# An antibody Fv against a Halalkalibacter oceani response regulator

The binder covered a mostly helical surface of a response regulator from Halalkalibacter oceani, reaching onto nearby strand and loop residues. This patch mixed acidic side chains, glutamines and tyrosines with aliphatic groups.

Target: MERILICDDSRFIRSVLKDIFVKLGHTVIDEVSNGAEAIQAYEYYQPSLVTLDLEMPGIDGIRALQLLVTSFPKAKVIIISGNRNKELLFESLRSGAKYYISKPVTEDKIIDAFRKLNISTS

Starting Fv: VH: QVQLVQSGAEVKKPGSSVKVSCKASGGSFRYSAISWVRQAPGQGLEWMGRIITQRGRANYAQKFQGRVTITADKSTSTAYMELSSLRSEDTAVYYCARDIRSKGSSTVFNAMDVWGQGTAVTVSS VL: DIQMTQSPSSLSASVGDRVTITCRASQSIFENLSWYQQKPGKAPKLLIYAASKLQSGVPSRFSGSGSGTDFTLTITSLQPEDFATYYCQQFLIIPMTFGQGTKVEIK

The two are predicted to dock like this:
Amino acid sequence: MERILICDDSRFIRSVLKDIFVKLGHTVIDEVSNGAEAIQAYEYYQPSLVTLDLEMPGIDGIRALQLLVTSFPKAKVIIISGNRNKELLFESLRSGAKYYISKPVTEDKIIDAFRKLNISTS
Amino acid sequence: QVQLVQSGAEVKKPGSSVKVSCKASGGSFRYSAISWVRQAPGQGLEWMGRIITQRGRANYAQKFQGRVTITADKSTSTAYMELSSLRSEDTAVYYCARDIRSKGSSTVFNAMDVWGQGTAVTVSS
Amino acid sequence: DIQMTQSPSSLSASVGDRVTITCRASQSIFENLSWYQQKPGKAPKLLIYAASKLQSGVPSRFSGSGSGTDFTLTITSLQPEDFATYYCQQFLIIPMTFGQGTKVEIK
Repeated sequence: MERILICDDSRFIRSVLKDIFVKLGHTVIDEVSNGAEAIQAYEYYQPSLVTLDLEMPGIDGIRALQLLVTSFPKAKVIIISGNRNKELLFESLRSGAKYYISKPVTEDKIIDAFRKLNISTS
Repeated sequence: QVQLVQSGAEVKKPGSSVKVSCKASGGSFRYSAISWVRQAPGQGLEWMGRIITQRGRANYAQKFQGRVTITADKSTSTAYMELSSLRSEDTAVYYCARDIRSKGSSTVFNAMDVWGQGTAVTVSS
Repeated sequence: DIQMTQSPSSLSASVGDRVTITCRASQSIFENLSWYQQKPGKAPKLLIYAASKLQSGVPSRFSGSGSGTDFTLTITSLQPEDFATYYCQQFLIIPMTFGQGTKVEIK
């Protein structure tokens, strides 16, 4: 059972993710809408998993990822992005992301990611 | 009115430890974060670490990792900072301070609004 | 760690002067910056939080500006009680590092 922090500026995307994660037997401990909030919420909650949108206003998602991994080396971050740029995918993984999911987000994409990360899907 | 009252000045020998207390009054200890900051004579402010009191988890600046322990006792509204293996360069005034929350958030802090009076710690042989 | 660099390290000014102190972060901290005043023998006092928001009880001659990496504290019409050392601090991510300080002295 994962304790998940969702970071995305879209309320619709957060709702979709939350519904999927709860259906798969996990807990969503908080939802935040920008990278600065994600960083401090991570310190506060110590989540087991973070989903992080790359296209948030303000802090760029790659920088938020880098700060999280640098300050909290055990952080497990799944990147979610609407951009199909392979360079962005590569930079995300190089910066310490555990997995990358393209938008639109679907239950099948989440199940596939969780299975590759050895996270329960039932 | 929130106040932070620290324990009194201490004189210590090299190699020993010091434990400074920080007692909060005025009602917000349980749901706050308490930071510790030191200032060597004639020098600037140096952030040492903080504890999120509800979670009981402390985080430290890397320089102090392994020598500093920050704890909180919610029943007495008191935070503690213990620094071990003291050296003469640890001579400083040690402050505790409350981190204030951003409006509308229980997890995001944006400044240190209330400070203790400071505790002078002198390390000499 | 995010490094905070203040400029200048010291300055001399007269009562009535406009004083500007800058603070640069080694990487973007958005608006997550606070400013403090410290007088000799006293604990620091919060002046500005969230880069530009004035703390309750702080005179309106103090103002803060900036976002990202470059920040400014401005004191309009410097008063005798404003001769002190000023610190910036980033509040985005631990360690919550301070600048080295700027001492404002009487000319």

Binder residues are marked heavy or light, and numbering runs sequentially along each chain, following no antibody convention. All structures, and all judgments of whether a change strengthened, weakened or preserved binding, were computed rather than measured. Each mutant was built on, and compared with, the best design so far, called the working design.

## 1. Heavy I52->F

Heavy I52, in CDR-H2, rested against target E43 and Y44. Predicted affinity improved after I52->F, and the change entered the working design. The phenylalanine met the same target residues, so the gain probably came from its broader, aromatic surface fitting better beside the tyrosine.

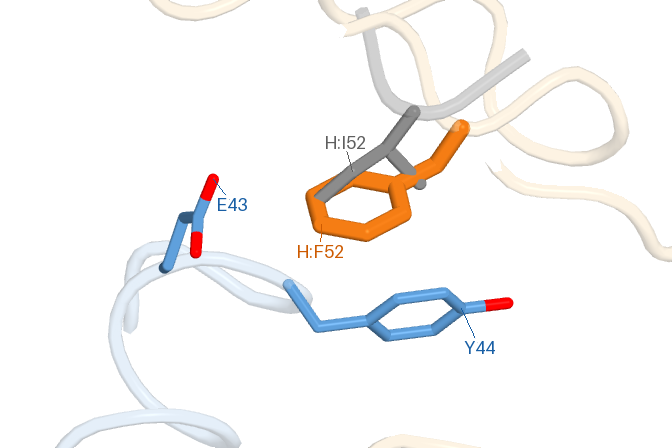
Heavy I52->F beside target E43 and Y44, with the old side chain gray, the new one orange and target residues blue. Here and below, any dashes link polar atoms that lie close in one sampled model; some don't hold up in repeat predictions, and the text doesn't count them.

## 2. Heavy R50->K + heavy R57->N

In CDR-H2, heavy R50 formed a salt bridge with target E43, while heavy R57 lay against target Q46 and hydrogen-bonded to it. Following both changes, the modelled complex showed impaired binding, and the pair was dropped.

The lysine kept the salt bridge, but the asparagine only grazed target E43 and Y44. The binder shifted, pulling heavy T107 off target Y44 and Y45 and breaking the backbone hydrogen bond from heavy F109 to target Q40. The long arginines may have helped hold the Fv in register.

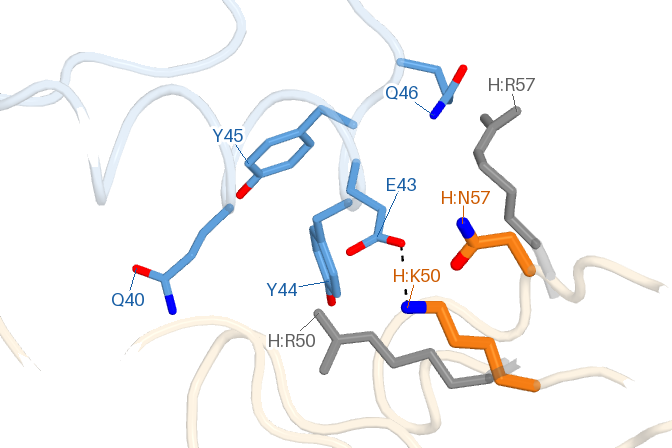
Heavy R50->K + heavy R57->N with target Q40, E43, Y44, Y45 and Q46.

## 3. Heavy R50->K

This mutant changed only heavy R50, the salt-bridge partner of target E43. With lysine introduced, the computed verdict was severe impairment, so arginine stayed. No reliable binding arrangement emerged. Positive charge alone was apparently insufficient, perhaps because lysine lacks arginine's reach and forked hydrogen bonding. Why the loss was milder alongside heavy R57->N remained unclear.

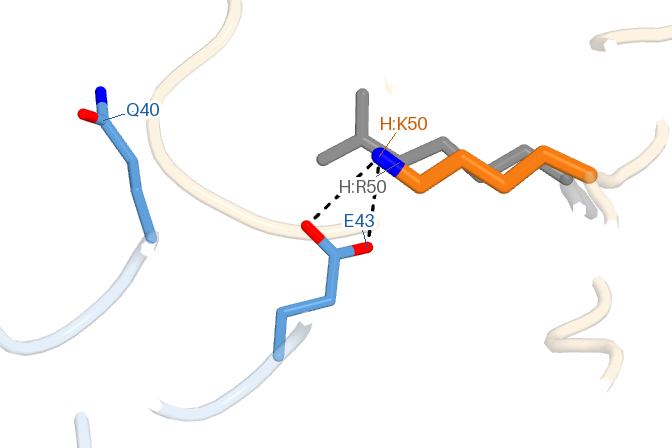
Heavy R50->K with target Q40 and E43.

## 4. Heavy S106->D

Heavy S106, in CDR-H3, only brushed target Y44 and Y45. The aspartate mutant was predicted to bind about as tightly as the working design and was not adopted. The new side chain made just a glancing contact with target Y44, suggesting that its charge sat too far out to matter.

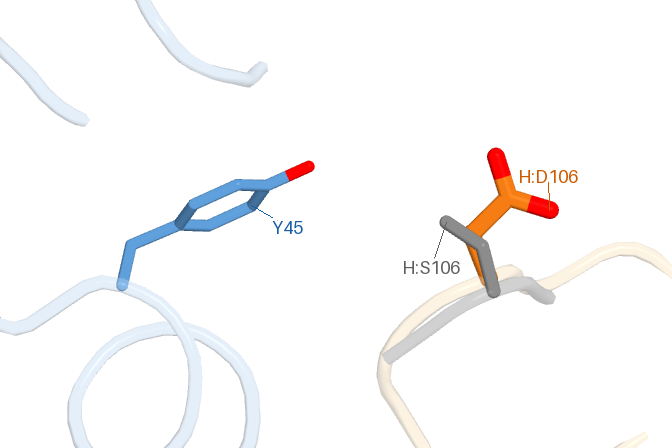
Heavy S106->D with target Y45.

## 5. Heavy T107->A + light I93->V

Heavy T107, in CDR-H3, leaned on target Y44 and Y45, while light I93, in CDR-L3, touched target I39, L67 and S71. Computed affinity rose after the two changes, and both were carried forward.

The alanine kept both tyrosine contacts and added target A41, whereas the valine retained only target I39. A small methyl group may have let CDR-H3 settle closer to the helix, but neither change was tested alone, so the credit belonged to the pair.

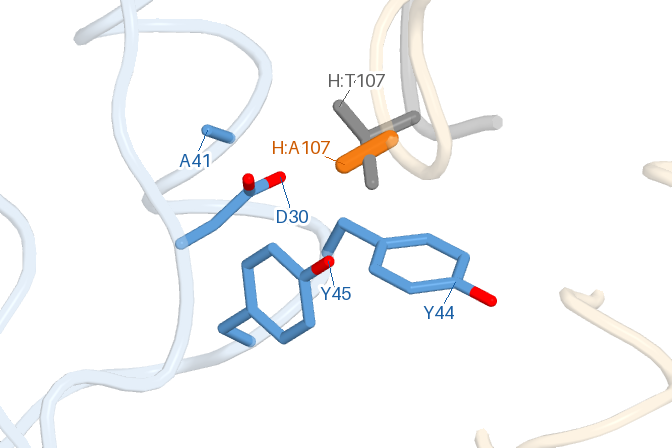
Heavy T107->A with target D30, A41, Y44 and Y45.

## 6. Heavy R50->Y + heavy F52->Q

Heavy R50 paired with the charge of target E43, and heavy F52 covered target E43 and Y44. Following these changes, predicted binding was greatly impaired, and the working design stood. The mutant could not be placed on the target with confidence. Removing a salt bridge and a nonpolar contact together plausibly undid the grip of CDR-H2, although their shares could not be separated.

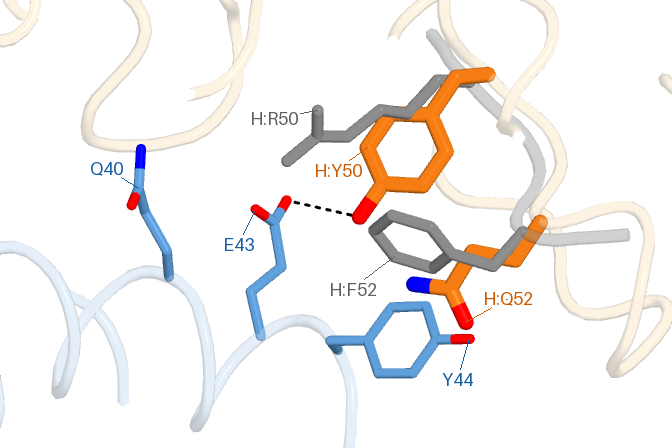
Heavy R50->Y + heavy F52->Q with target Q40, E43 and Y44.

## 7. Heavy F52->D + heavy R55->L

Heavy F52 sat against target E43 and Y44. Its CDR-H2 neighbour, heavy R55, touched that tyrosine and hydrogen-bonded to its backbone, while lying near the like charge of target R3. With both changes introduced, the prediction was a large loss of binding, and neither was kept.

Both new residues contacted target Y44, the aspartate also by a hydrogen bond, and light F30 reached target L67. However, hydrogen bonds from heavy Q54, R57 and N59 to target Y44, Q46 and E43, respectively, disappeared. Trading a ring for a carboxylate near target E43 may have outweighed any relief of repulsion between the arginines.

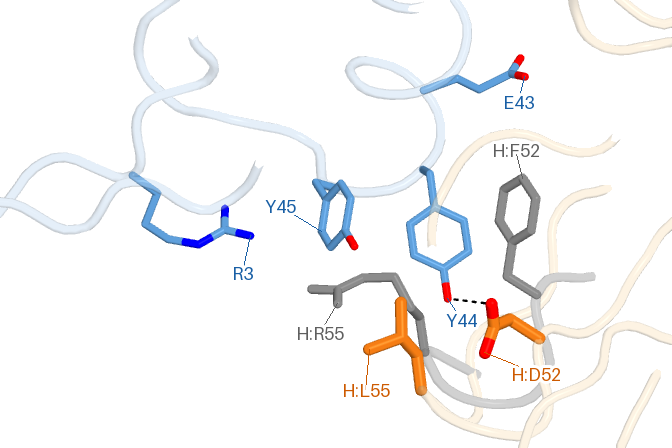
Heavy F52->D + heavy R55->L with target R3, E43, Y44 and Y45.

## 8. Light N32->F + light I94->H

Light N32, in CDR-L1, scarcely reached target A36 and Q40, and light I94, in CDR-L3, rested on target E43. The resulting mutant was expected to bind about as well as the working design, which was retained.

The phenylalanine pressed against target A36 and Q40, while the histidine touched target E43 and F72 and hydrogen-bonded to the glutamate. Light L92 gained a backbone hydrogen bond to target Q40, but heavy R55 lost its bond to the backbone of target Y44. That loss, or the cost of burying polar groups, may have offset the gains.

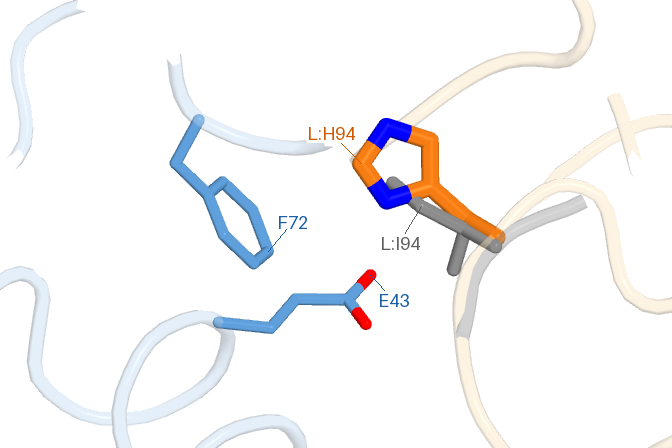
Light I94->H with target E43 and F72.

## 9. Light F91->L

Light F91, in CDR-L3, made a backbone hydrogen bond to target Q40. Predicted affinity fell after F91->L, so phenylalanine remained. Leucine preserved the bond, leaving the decline unexplained by target contacts. The ring may have supported the surrounding antibody loops.

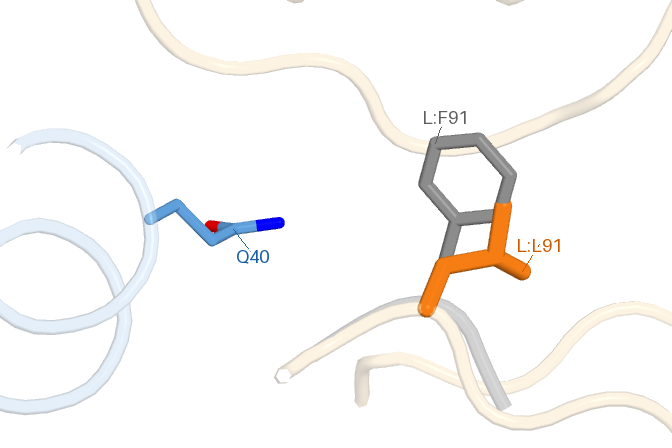
Light F91->L with target Q40.

## 10. Light S28->A

Light S28, in CDR-L1, skimmed target R63. Following S28->A, the modelled complex showed essentially unchanged binding, and the change was set aside. Alanine lightly brushed target R63 and L67, and light F30 lost contact with target A36. The serine hydroxyl seemed to contribute little at this edge of the interface.

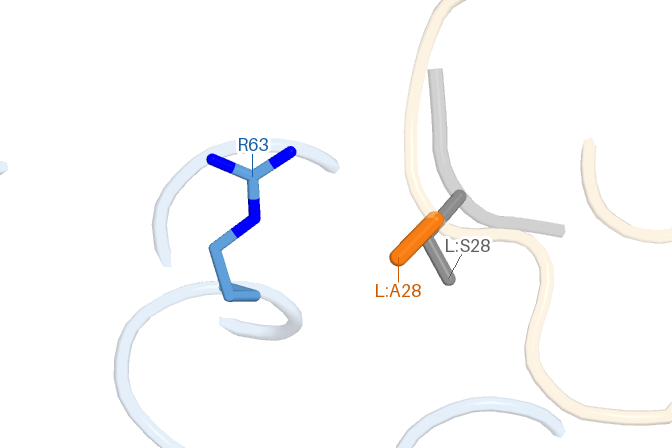
Light S28->A with target R63.

## 11. Light F30->Y

Light F30, also in CDR-L1, lay against target A36 and D60. With tyrosine introduced, the computed verdict was little change in binding, and phenylalanine was kept. The new ring touched target A36 and I59, while heavy R57 lost its hydrogen bond to target Q46. This site apparently had room for either aromatic side chain.

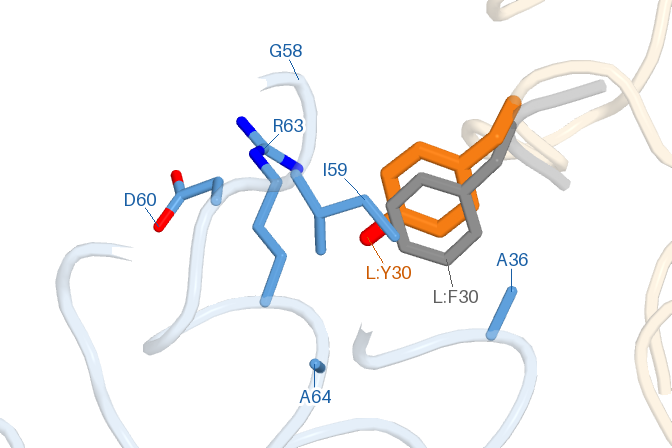
Light F30->Y with target A36, G58, I59, D60, R63 and A64.

## 12. Heavy N59->T + heavy A107->E

Heavy N59, in CDR-H2, hydrogen-bonded to target E43, and heavy A107 nestled among target A41, Y44 and Y45. This mutant was predicted to be a far looser binder than the working design and was discarded.

The threonine kept the hydrogen bond and rested on target E43, but the new glutamate only grazed target Y44. Light F30 also left target A36. A long, charged side chain in a snug, largely nonpolar site was the likelier cause, though it was not tested separately.

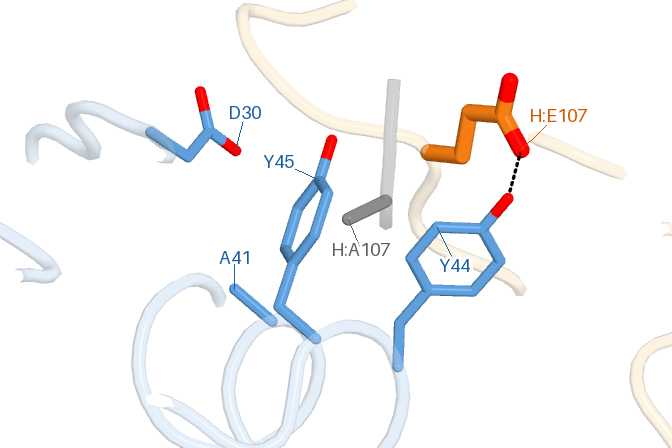
Heavy A107->E with target D30, A41, Y44 and Y45.

## 13. Heavy A107->G + heavy V108->I

In CDR-H3, heavy A107 contacted target A41, Y44 and Y45, and heavy V108 contacted target E37 and Q40. Modelled affinity was reduced after these changes, and the working design stayed.

Glycine had no lasting contact with the target, while isoleucine kept the valine's partners. Light I94 reached target F72, but heavy N59 lost its hydrogen bond to target E43. Removing the alanine's methyl group may have left a gap and loosened the loop, although the bulkier isoleucine could also have contributed.

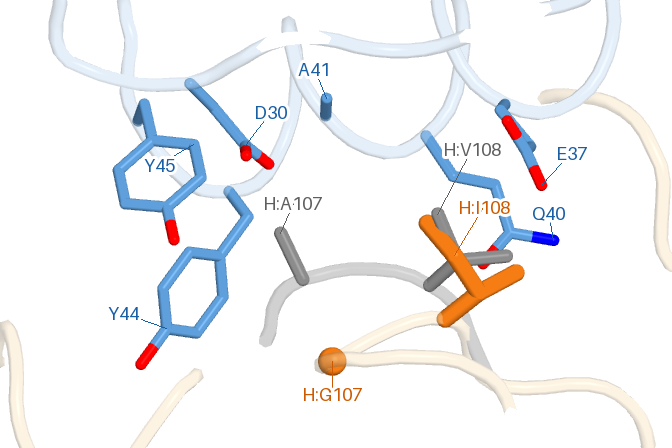
Heavy A107->G + heavy V108->I with target D30, E37, Q40, A41, Y44 and Y45.

## 14. Heavy F52->V

The ring of heavy F52 spanned target E43 and Y44. Following F52->V, the complex showed much weaker predicted binding, and the change was rejected. Valine reached only target Y44. Heavy R55, R57 and N59 lost their respective hydrogen bonds to the target's Y44 backbone, Q46 and E43. Since isoleucine had also trailed phenylalanine, the larger ring probably both filled this space and steadied its polar neighbours.

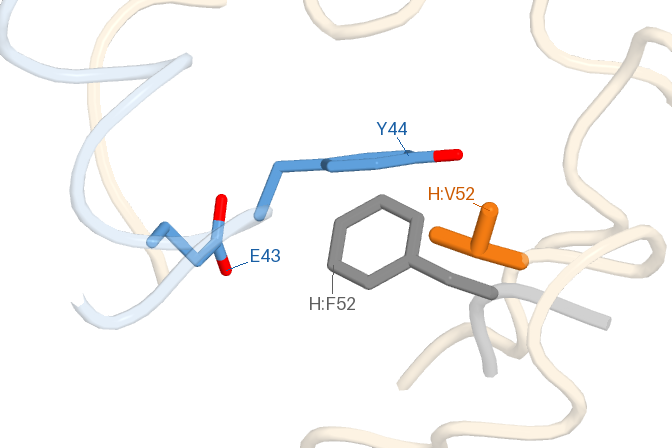
Heavy F52->V with target E43 and Y44.

## What this target wants from a binder

The best design overall carried heavy I52->F + heavy T107->A + light I93->V. It was predicted to bind far better than the starting Fv, with moderate confidence in its modelled interface.

Final Fv: VH: QVQLVQSGAEVKKPGSSVKVSCKASGGSFRYSAISWVRQAPGQGLEWMGRIFTQRGRANYAQKFQGRVTITADKSTSTAYMELSSLRSEDTAVYYCARDIRSKGSSAVFNAMDVWGQGTAVTVSS VL: DIQMTQSPSSLSASVGDRVTITCRASQSIFENLSWYQQKPGKAPKLLIYAASKLQSGVPSRFSGSGSGTDFTLTITSLQPEDFATYYCQQFLVIPMTFGQGTKVEIK

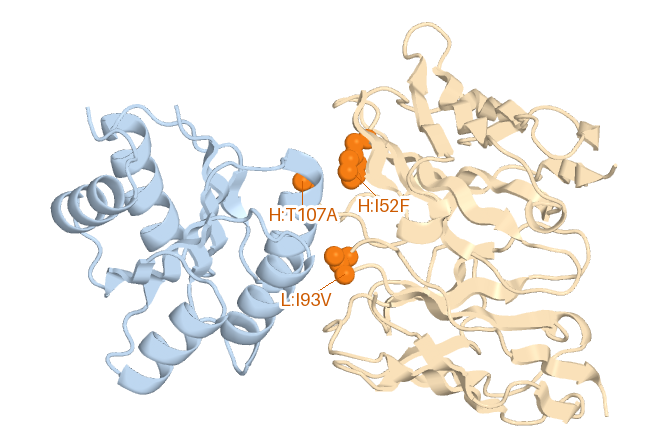
The whole final complex, with the target pale blue, the binder pale orange and side chains that differ from the start as orange spheres.

The predictions favored a firm hold on target E43 and Y44, with arginine at heavy 50 for the salt bridge and phenylalanine at heavy 52 for broad contact. Around them, heavy Q54, R55, R57 and N59 supplied hydrogen bonds. They also favored a small nonpolar side chain at heavy 107, together with valine at light 93 against target I39, although that evidence came only from paired changes. Heavy F109 and light F91 held target Q40 through backbone hydrogen bonds, and light 91 did better with a ring than with leucine.

The predictions argued against replacing heavy R50, even with lysine, and against shrinking heavy F52. Paired changes also cautioned against polar residues at heavy 52 and glutamate or glycine at heavy 107. The changes tried at heavy 106 and light 28, 30, 32 and 94 were tolerated but brought no computed gain, even where they added contacts.